# A nanobody against a Rhodococcus nuclear transport factor 2 family protein

The starting design was a 118-residue nanobody set against the helices and loops of a nuclear transport factor 2 family protein from Rhodococcus. All structures and binding effects were predicted by computer, not measured.

Target sequence: MNPDVTTLIQGELDDMYDAFQHRDWERFNVHLDPSVTAWETHLPEMIDGQAELDALRASRPAPARLSDFGASALKVDSWGDTALARYLLIGIDAATAIERRSRVTEAFRWNGTRWVIVHRHSERLQPVPSA

Starting nanobody: QVQLVESGGGLVQAGGSLRLSCVVSGSVSNINLTGWYRQAPGKQRELVAAIFGGGNKIYVDSVKGRFTISKDNAKKTVYLQMNSLKPEDTADYFCNLVFSGGRITDVWGQGTQVTVSS

This is the structural model for those sequences.
Amino acid sequence: MNPDVTTLIQGELDDMYDAFQHRDWERFNVHLDPSVTAWETHLPEMIDGQAELDALRASRPAPARLSDFGASALKVDSWGDTALARYLLIGIDAATAIERRSRVTEAFRWNGTRWVIVHRHSERLQPVPSA
Amino acid sequence: QVQLVESGGGLVQAGGSLRLSCVVSGSVSNINLTGWYRQAPGKQRELVAAIFGGGNKIYVDSVKGRFTISKDNAKKTVYLQMNSLKPEDTADYFCNLVFSGGRITDVWGQGTQVTVSS
């Protein structure tokens, strides 16, 4: 494993989730291949392409505000120009103070300059009970 | 339409310092990533340092602690301060800019040579 790949992908994810928090969708989209596909917990159909993602955003209310939002426990494996990232996406819902947790798996491709997401699978976890 | 011009390269003794500049010209908005890359003879181009649109900076391990990336938005200029230079840092240095204007587009400069002698 090249340790620089993990550093680069962590950087991409950090900026992507910061963009999400600022509702900066143009900056968010930089991290995605135009042909990106995604499975999201709350959507029964796969999102297919950046254009479909943009249309969904335009048709839906802005997402809830989350604090401390970001990728944690990142693990990356890479094979040439392909990488697989797995992590926990964790944030605290500003309205309810409940921690939200998702398991995220993302396939990345090196596009000649940077790693971009080609596929995302996100699974929302149930809130963790008190110890 | 968007052009990048690098400068500040040259010959320097090991242990020395150089500051590279990358001037952005043309009409650009929503700069999402600014990076410095290098390519030594016979090698692939590799990332050295980057600034993301949110301001976060990353460095590859081989330059961490020695190189600093920064930008001046008013001057549309990106800098790479290179300290404690080593012969292994000898390469052509290129800046890269990623921006959005309906589509994601990236632009490269023509490069500036850095040579570090023993």

Numbering runs sequentially along each chain, not by an antibody scheme. In the binder's CDR2 loop, Phe52 lay against target Gly11, Glu12, Asp15 and His31, and the Gly54 backbone hydrogen-bonded to target Asp15. In CDR1, Asn30 hydrogen-bonded to target Glu26, and Leu33 leaned on target Arg114. Binder Asn32 and, from CDR3, Ile104 met target Val30, while the framework reached target Asp4, Leu8 and Thr113.

## Asparagine 30 to tyrosine, phenylalanine 52 to asparagine, glycine 53 to lysine, isoleucine 104 to leucine

Following these mutations, the nanobody was predicted to bind far less tightly than the starting design, which was retained. The mutant could not be placed reliably. Losing the Phe52 ring was a plausible cause, but contacts with target Glu26 and Val30 were also at stake.

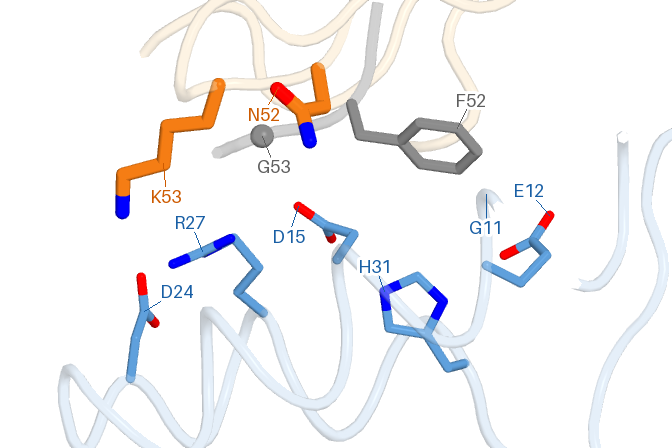
Phenylalanine 52 to asparagine and glycine 53 to lysine, overlaid on the earlier pose near target Asp15 and His31, with old side chains gray, new ones orange and target residues blue. Throughout, dashed lines are the polar contacts of just the one model drawn; the discussion ignores those that don't recur across predictions.

## Valine 28 to isoleucine, asparagine 30 to arginine, asparagine 32 to aspartate, serine 100 to threonine

The predicted change in binding was an increase, and this mutant became the best design so far. In CDR1, Arg30 exchanged the hydrogen bond to target Glu26 for a salt bridge with target Asp24. Binder Asp32 still met target Val30, although Ile104 lost that contact. Thr100 in CDR3 only grazed target Glu26, as serine had, and binder Ile28 had no steady partner. A long, positive side chain probably suited this acidic patch, but its contribution was not isolated.

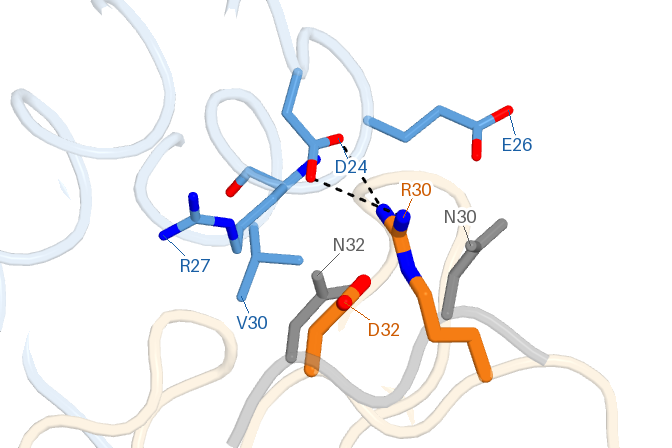
Asparagine 30 to arginine and asparagine 32 to aspartate, with target Asp24, Glu26 and Val30.

## Leucine 33 to arginine, glycine 54 to serine, asparagine 56 to serine, threonine 105 to glycine

Computed binding was sharply down from the best design so far, and the mutations were discarded. No dependable pose emerged. Binder Arg33 may have repelled target Arg114, or Ser54 may have disturbed CDR2 beside target Asp15.

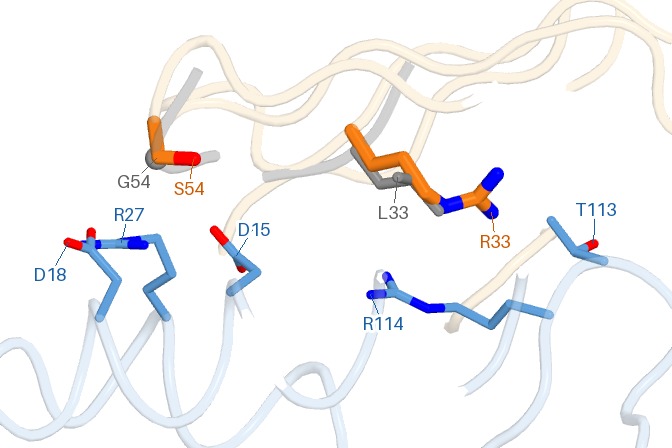
Leucine 33 to arginine and glycine 54 to serine, overlaid on the earlier pose near target Asp15 and Arg114.

## Glycine 54 to lysine

With this mutation, the nanobody was expected to bind far less tightly, so glycine stayed. Lys54 in CDR2 kept the backbone hydrogen bond to target Asp15 and added contacts with target Asp14 and Asp18. These seemingly favorable contacts did not explain the loss. The loop may have needed a backbone conformation that glycine adopts more easily.

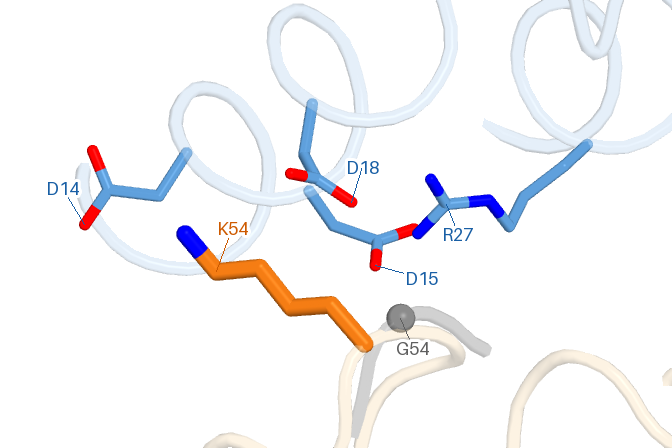
Glycine 54 to lysine, with target Asp14, Asp15 and Asp18.

## Glycine 54 to aspartate

The modelled change in binding was a large decrease, and glycine again stayed. The mutant had no trustworthy pose. Repulsion from target Asp15 was possible, but the failure of both charges suggested a need for glycine's small size or flexibility.

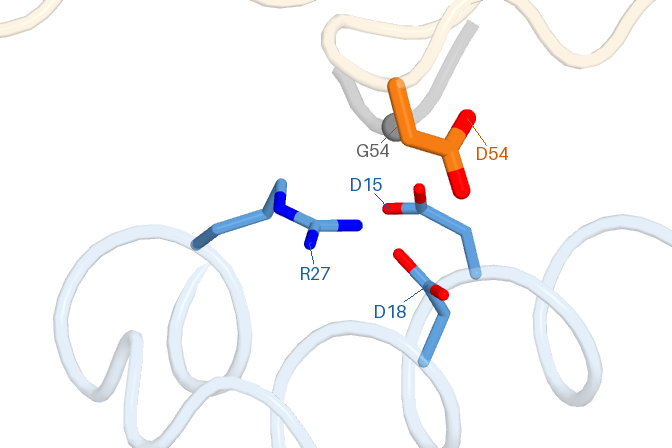
Glycine 54 to aspartate, overlaid on the earlier pose near target Asp15 and Asp18.

## Leucine 33 to methionine, valine 98 to phenylalanine, glycine 102 to tryptophan

Predicted binding was essentially flat, and the best design so far stood. Binder Met33 rested on target Arg114 as leucine had. In CDR3, Phe98 met target Thr113 and Arg114 instead of Val30, while Trp102 found no lasting partner. Binder Phe52 lost target His31, and binder Glu46 approached the like-charged target Asp4. The added bulk rearranged contacts without evident benefit.

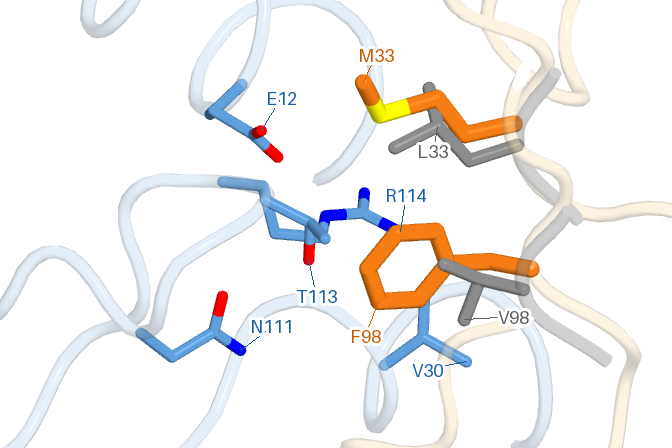
Valine 98 to phenylalanine and leucine 33 to methionine, with target Val30, Thr113 and Arg114.

## Phenylalanine 52 to glutamate

This mutant was predicted to bind far less tightly and was set aside. Its placement was uncertain. A carboxylate replaced the CDR2 ring that had lain against target Glu12 and Asp15, probably adding repulsion to a loss of packing.

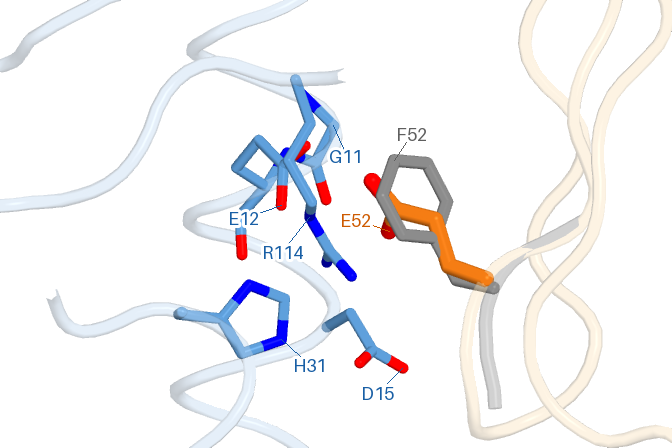
Phenylalanine 52 to glutamate, overlaid on the earlier pose near target Glu12 and Asp15.

## Phenylalanine 52 to asparagine

The computed effect on binding was a large decrease, so phenylalanine remained. Again no reliable pose was found. Because asparagine is neutral, repulsion from the target's acidic helix could not be the whole explanation at this position.

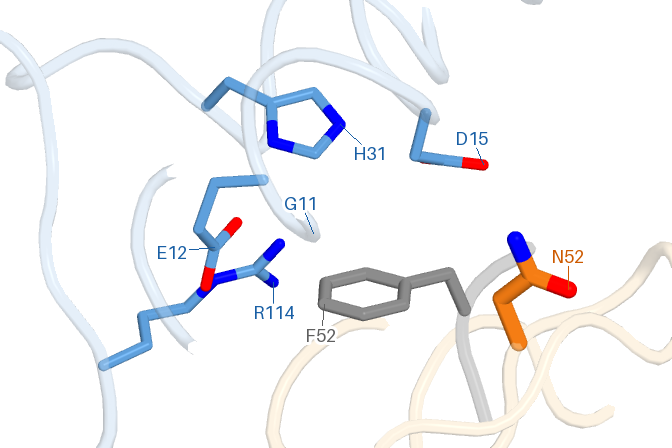
Phenylalanine 52 to asparagine, overlaid on the earlier pose near target Glu12, Asp15 and His31.

## Phenylalanine 52 to glycine

Expected binding was steeply down, and the mutation was dropped. Removing the side chain also left the pose unresolved. Together, these replacements suggested that the broad ring itself mattered, perhaps because target Gly11, lacking a side chain, let it lie close against the helix.

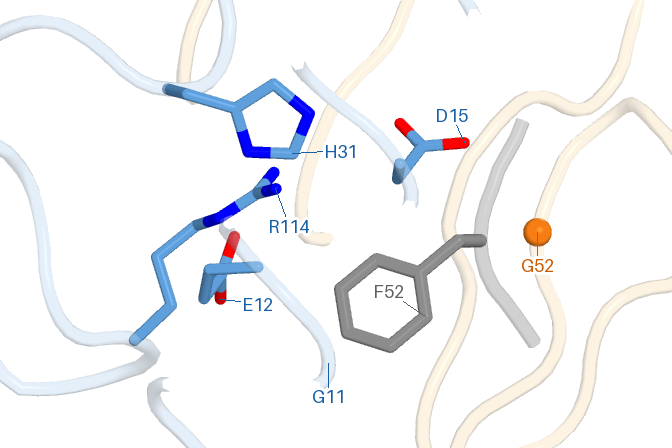
Phenylalanine 52 to glycine, overlaid on the earlier pose near target Gly11 and His31.

## Leucine 33 to glutamine

Following this mutation, the nanobody was predicted to bind more tightly and became the best design so far. Where leucine in CDR1 had rested on target Arg114, glutamine only brushed target Glu12, Val30, His31 and Arg114. Elsewhere, binder Asp61, Val98 and Ile104 gained packing against target Asp4, Arg114 and Val30, respectively. A neutral amide may have suited the charged surroundings or let neighboring residues settle closer.

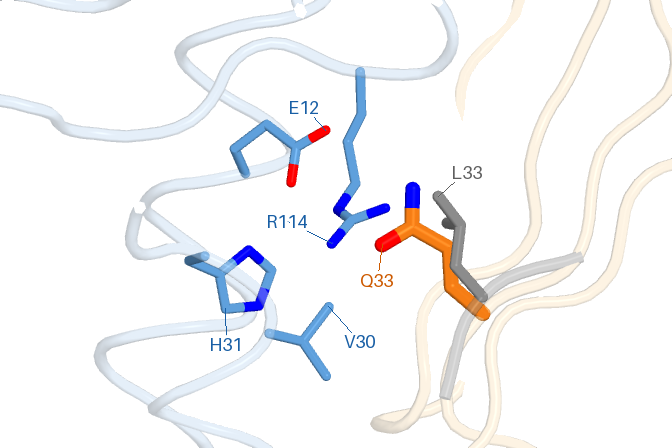
Leucine 33 to glutamine, with target Glu12, Val30, His31 and Arg114.

## Aspartate 106 to isoleucine

The predicted change in binding was a large decrease, and aspartate was kept. Asp106 in CDR3 had formed a salt bridge with target Arg114, whereas isoleucine lay against target Thr113. Binder Gln33 gained a hydrogen bond to that arginine, but binder Val98 lost contact with it. The new interactions apparently could not repay the lost charge pair.

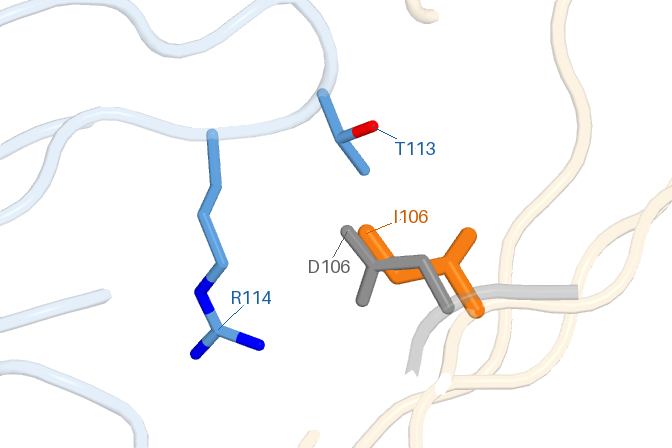
Aspartate 106 to isoleucine, with target Thr113 and Arg114.

## Glutamine 33 to leucine, isoleucine 58 to valine, glycine 101 to asparagine

Modelled binding was up, making this mutant the best design so far. The restored Leu33 leaned on target Arg114 again, Val58 in CDR2 kept the contact with target Leu8, and Asn101 in CDR3 gave up a glancing touch on target Glu26. Binder Arg30 gained a salt bridge with that glutamate, while binder Asp61 and Val98 lost their recently gained packing. The bridge may have driven the improvement, but no single mutation could be credited.

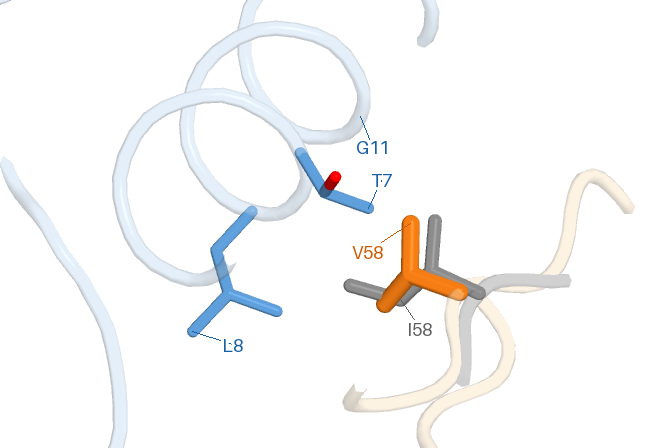
Isoleucine 58 to valine, with target Thr7, Leu8 and Gly11.

## Phenylalanine 52 to aspartate, tyrosine 59 to glutamine, threonine 100 to lysine, isoleucine 104 to glutamine

This mutant was expected to bind far less tightly and was not kept. It could not be positioned with confidence. Losing Phe52 was probably enough, although the CDR3 contacts of Thr100 with target Glu26, and of Ile104 with target Asn29 and Val30, may also have suffered.

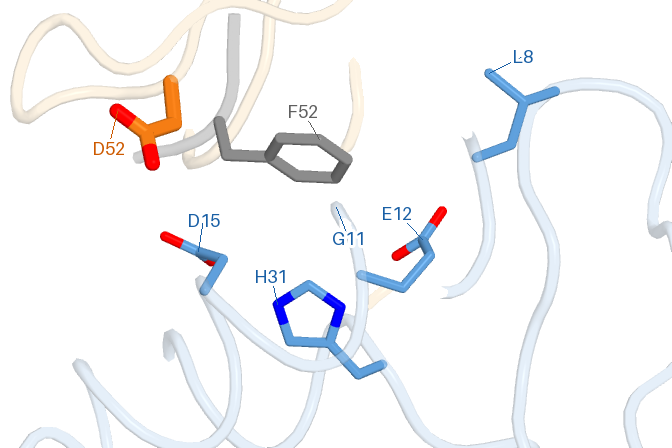
Phenylalanine 52 to aspartate, overlaid on the earlier pose near target Glu12 and Asp15.

## Phenylalanine 52 to leucine, glycine 54 to arginine, asparagine 56 to threonine

The computed change in binding was a large decrease, and the best design so far stood. No credible pose emerged. These CDR2 mutations removed the ring, the glycine and an asparagine that had hydrogen-bonded to the backbone of target Gly11. Whether leucine alone could replace phenylalanine therefore remained open.

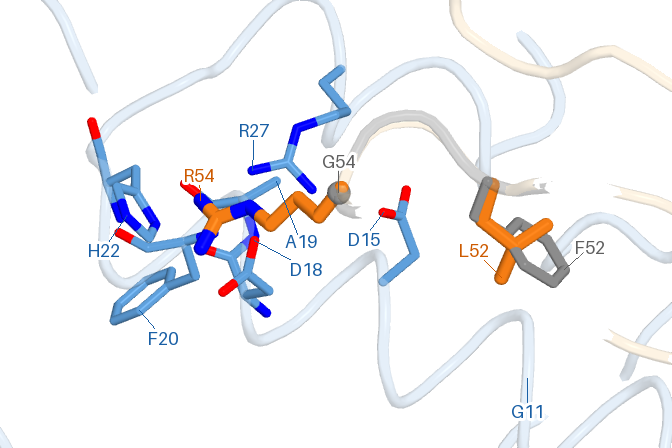
Phenylalanine 52 to leucine and glycine 54 to arginine, overlaid on the earlier pose near target Gly11, Asp15 and Asp18.

## Isoleucine 104 to tryptophan

Predicted binding was down, so isoleucine stayed. Trp104 in CDR3 kept the contact with target Val30 but not Asn29. Binder Arg30 also lost its bridge to target Glu26, and framework Tyr37 parted from target Trp110. The bulky indole may have nudged the wider interface out of register.

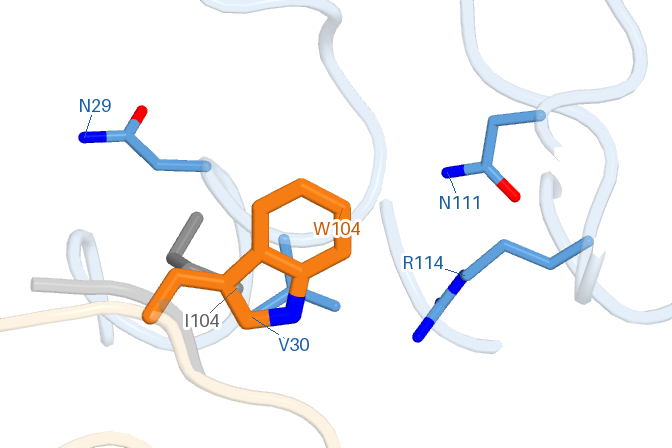
Isoleucine 104 to tryptophan, with target Asn29 and Val30.

## Aspartate 106 to leucine

Following this mutation, the nanobody was predicted to bind about as tightly as the best design so far, which was retained. In that design Asp106 only skimmed target Thr113, so there was no salt bridge to lose, which may explain the contrast with isoleucine. Leu106 settled against the threonine, and the pose shifted. Framework Leu47 gained contacts with target Asp4 and Thr7, while binder Asp32 left target Val30, and binder Tyr37 lost target Trp110 and its hydrogen bond to target Thr113.

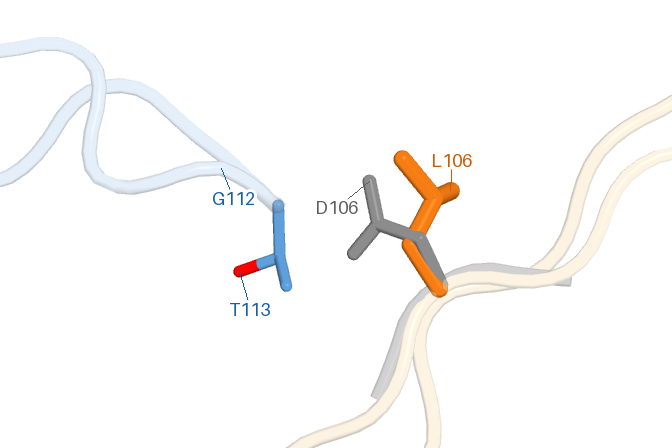
Aspartate 106 to leucine, with the old binder overlaid on the new pose near target Gly112 and Thr113.

## The final design and what the target favored

The best design overall was predicted to bind far more tightly than the start, with a confidently modelled interface. It carried valine 28 to isoleucine, asparagine 30 to arginine, asparagine 32 to aspartate, isoleucine 58 to valine, serine 100 to threonine and glycine 101 to asparagine.

Final nanobody: QVQLVESGGGLVQAGGSLRLSCVVSGSISRIDLTGWYRQAPGKQRELVAAIFGGGNKVYVDSVKGRFTISKDNAKKTVYLQMNSLKPEDTADYFCNLVFTNGRITDVWGQGTQVTVSS

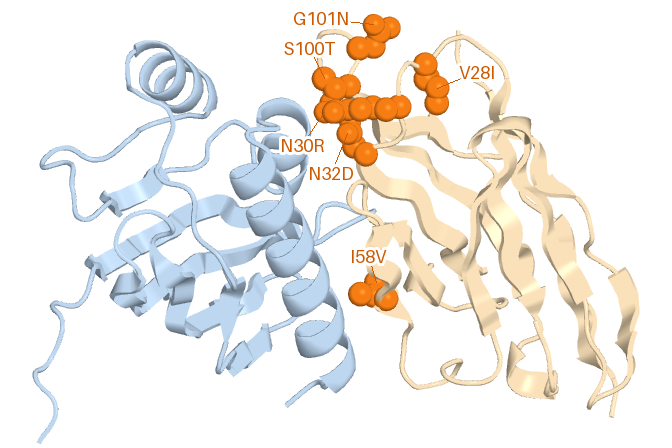
The final complex, with the target pale blue, the binder pale orange and side chains that differ from the start as orange spheres.

The predictions favored a binder with an aromatic Phe52 against target Gly11, Glu12, Asp15 and His31, and with Gly54 offering its backbone to target Asp15. They also favored designs with a positive Arg30 beside target Asp24 and Glu26, although that mutation was never tested alone. Moderate aliphatic side chains at binder positions 58 and 104 covered target Leu8 and Val30, while framework Tyr37 and Trp108 held target Thr113. Binder position 33 accepted neutral side chains, with glutamine ahead of leucine in the direct comparison.

The predictions argued against polar or tiny replacements for binder Phe52, either charge at position 54, tryptophan at position 104, and removing Asp106 where it paired with target Arg114.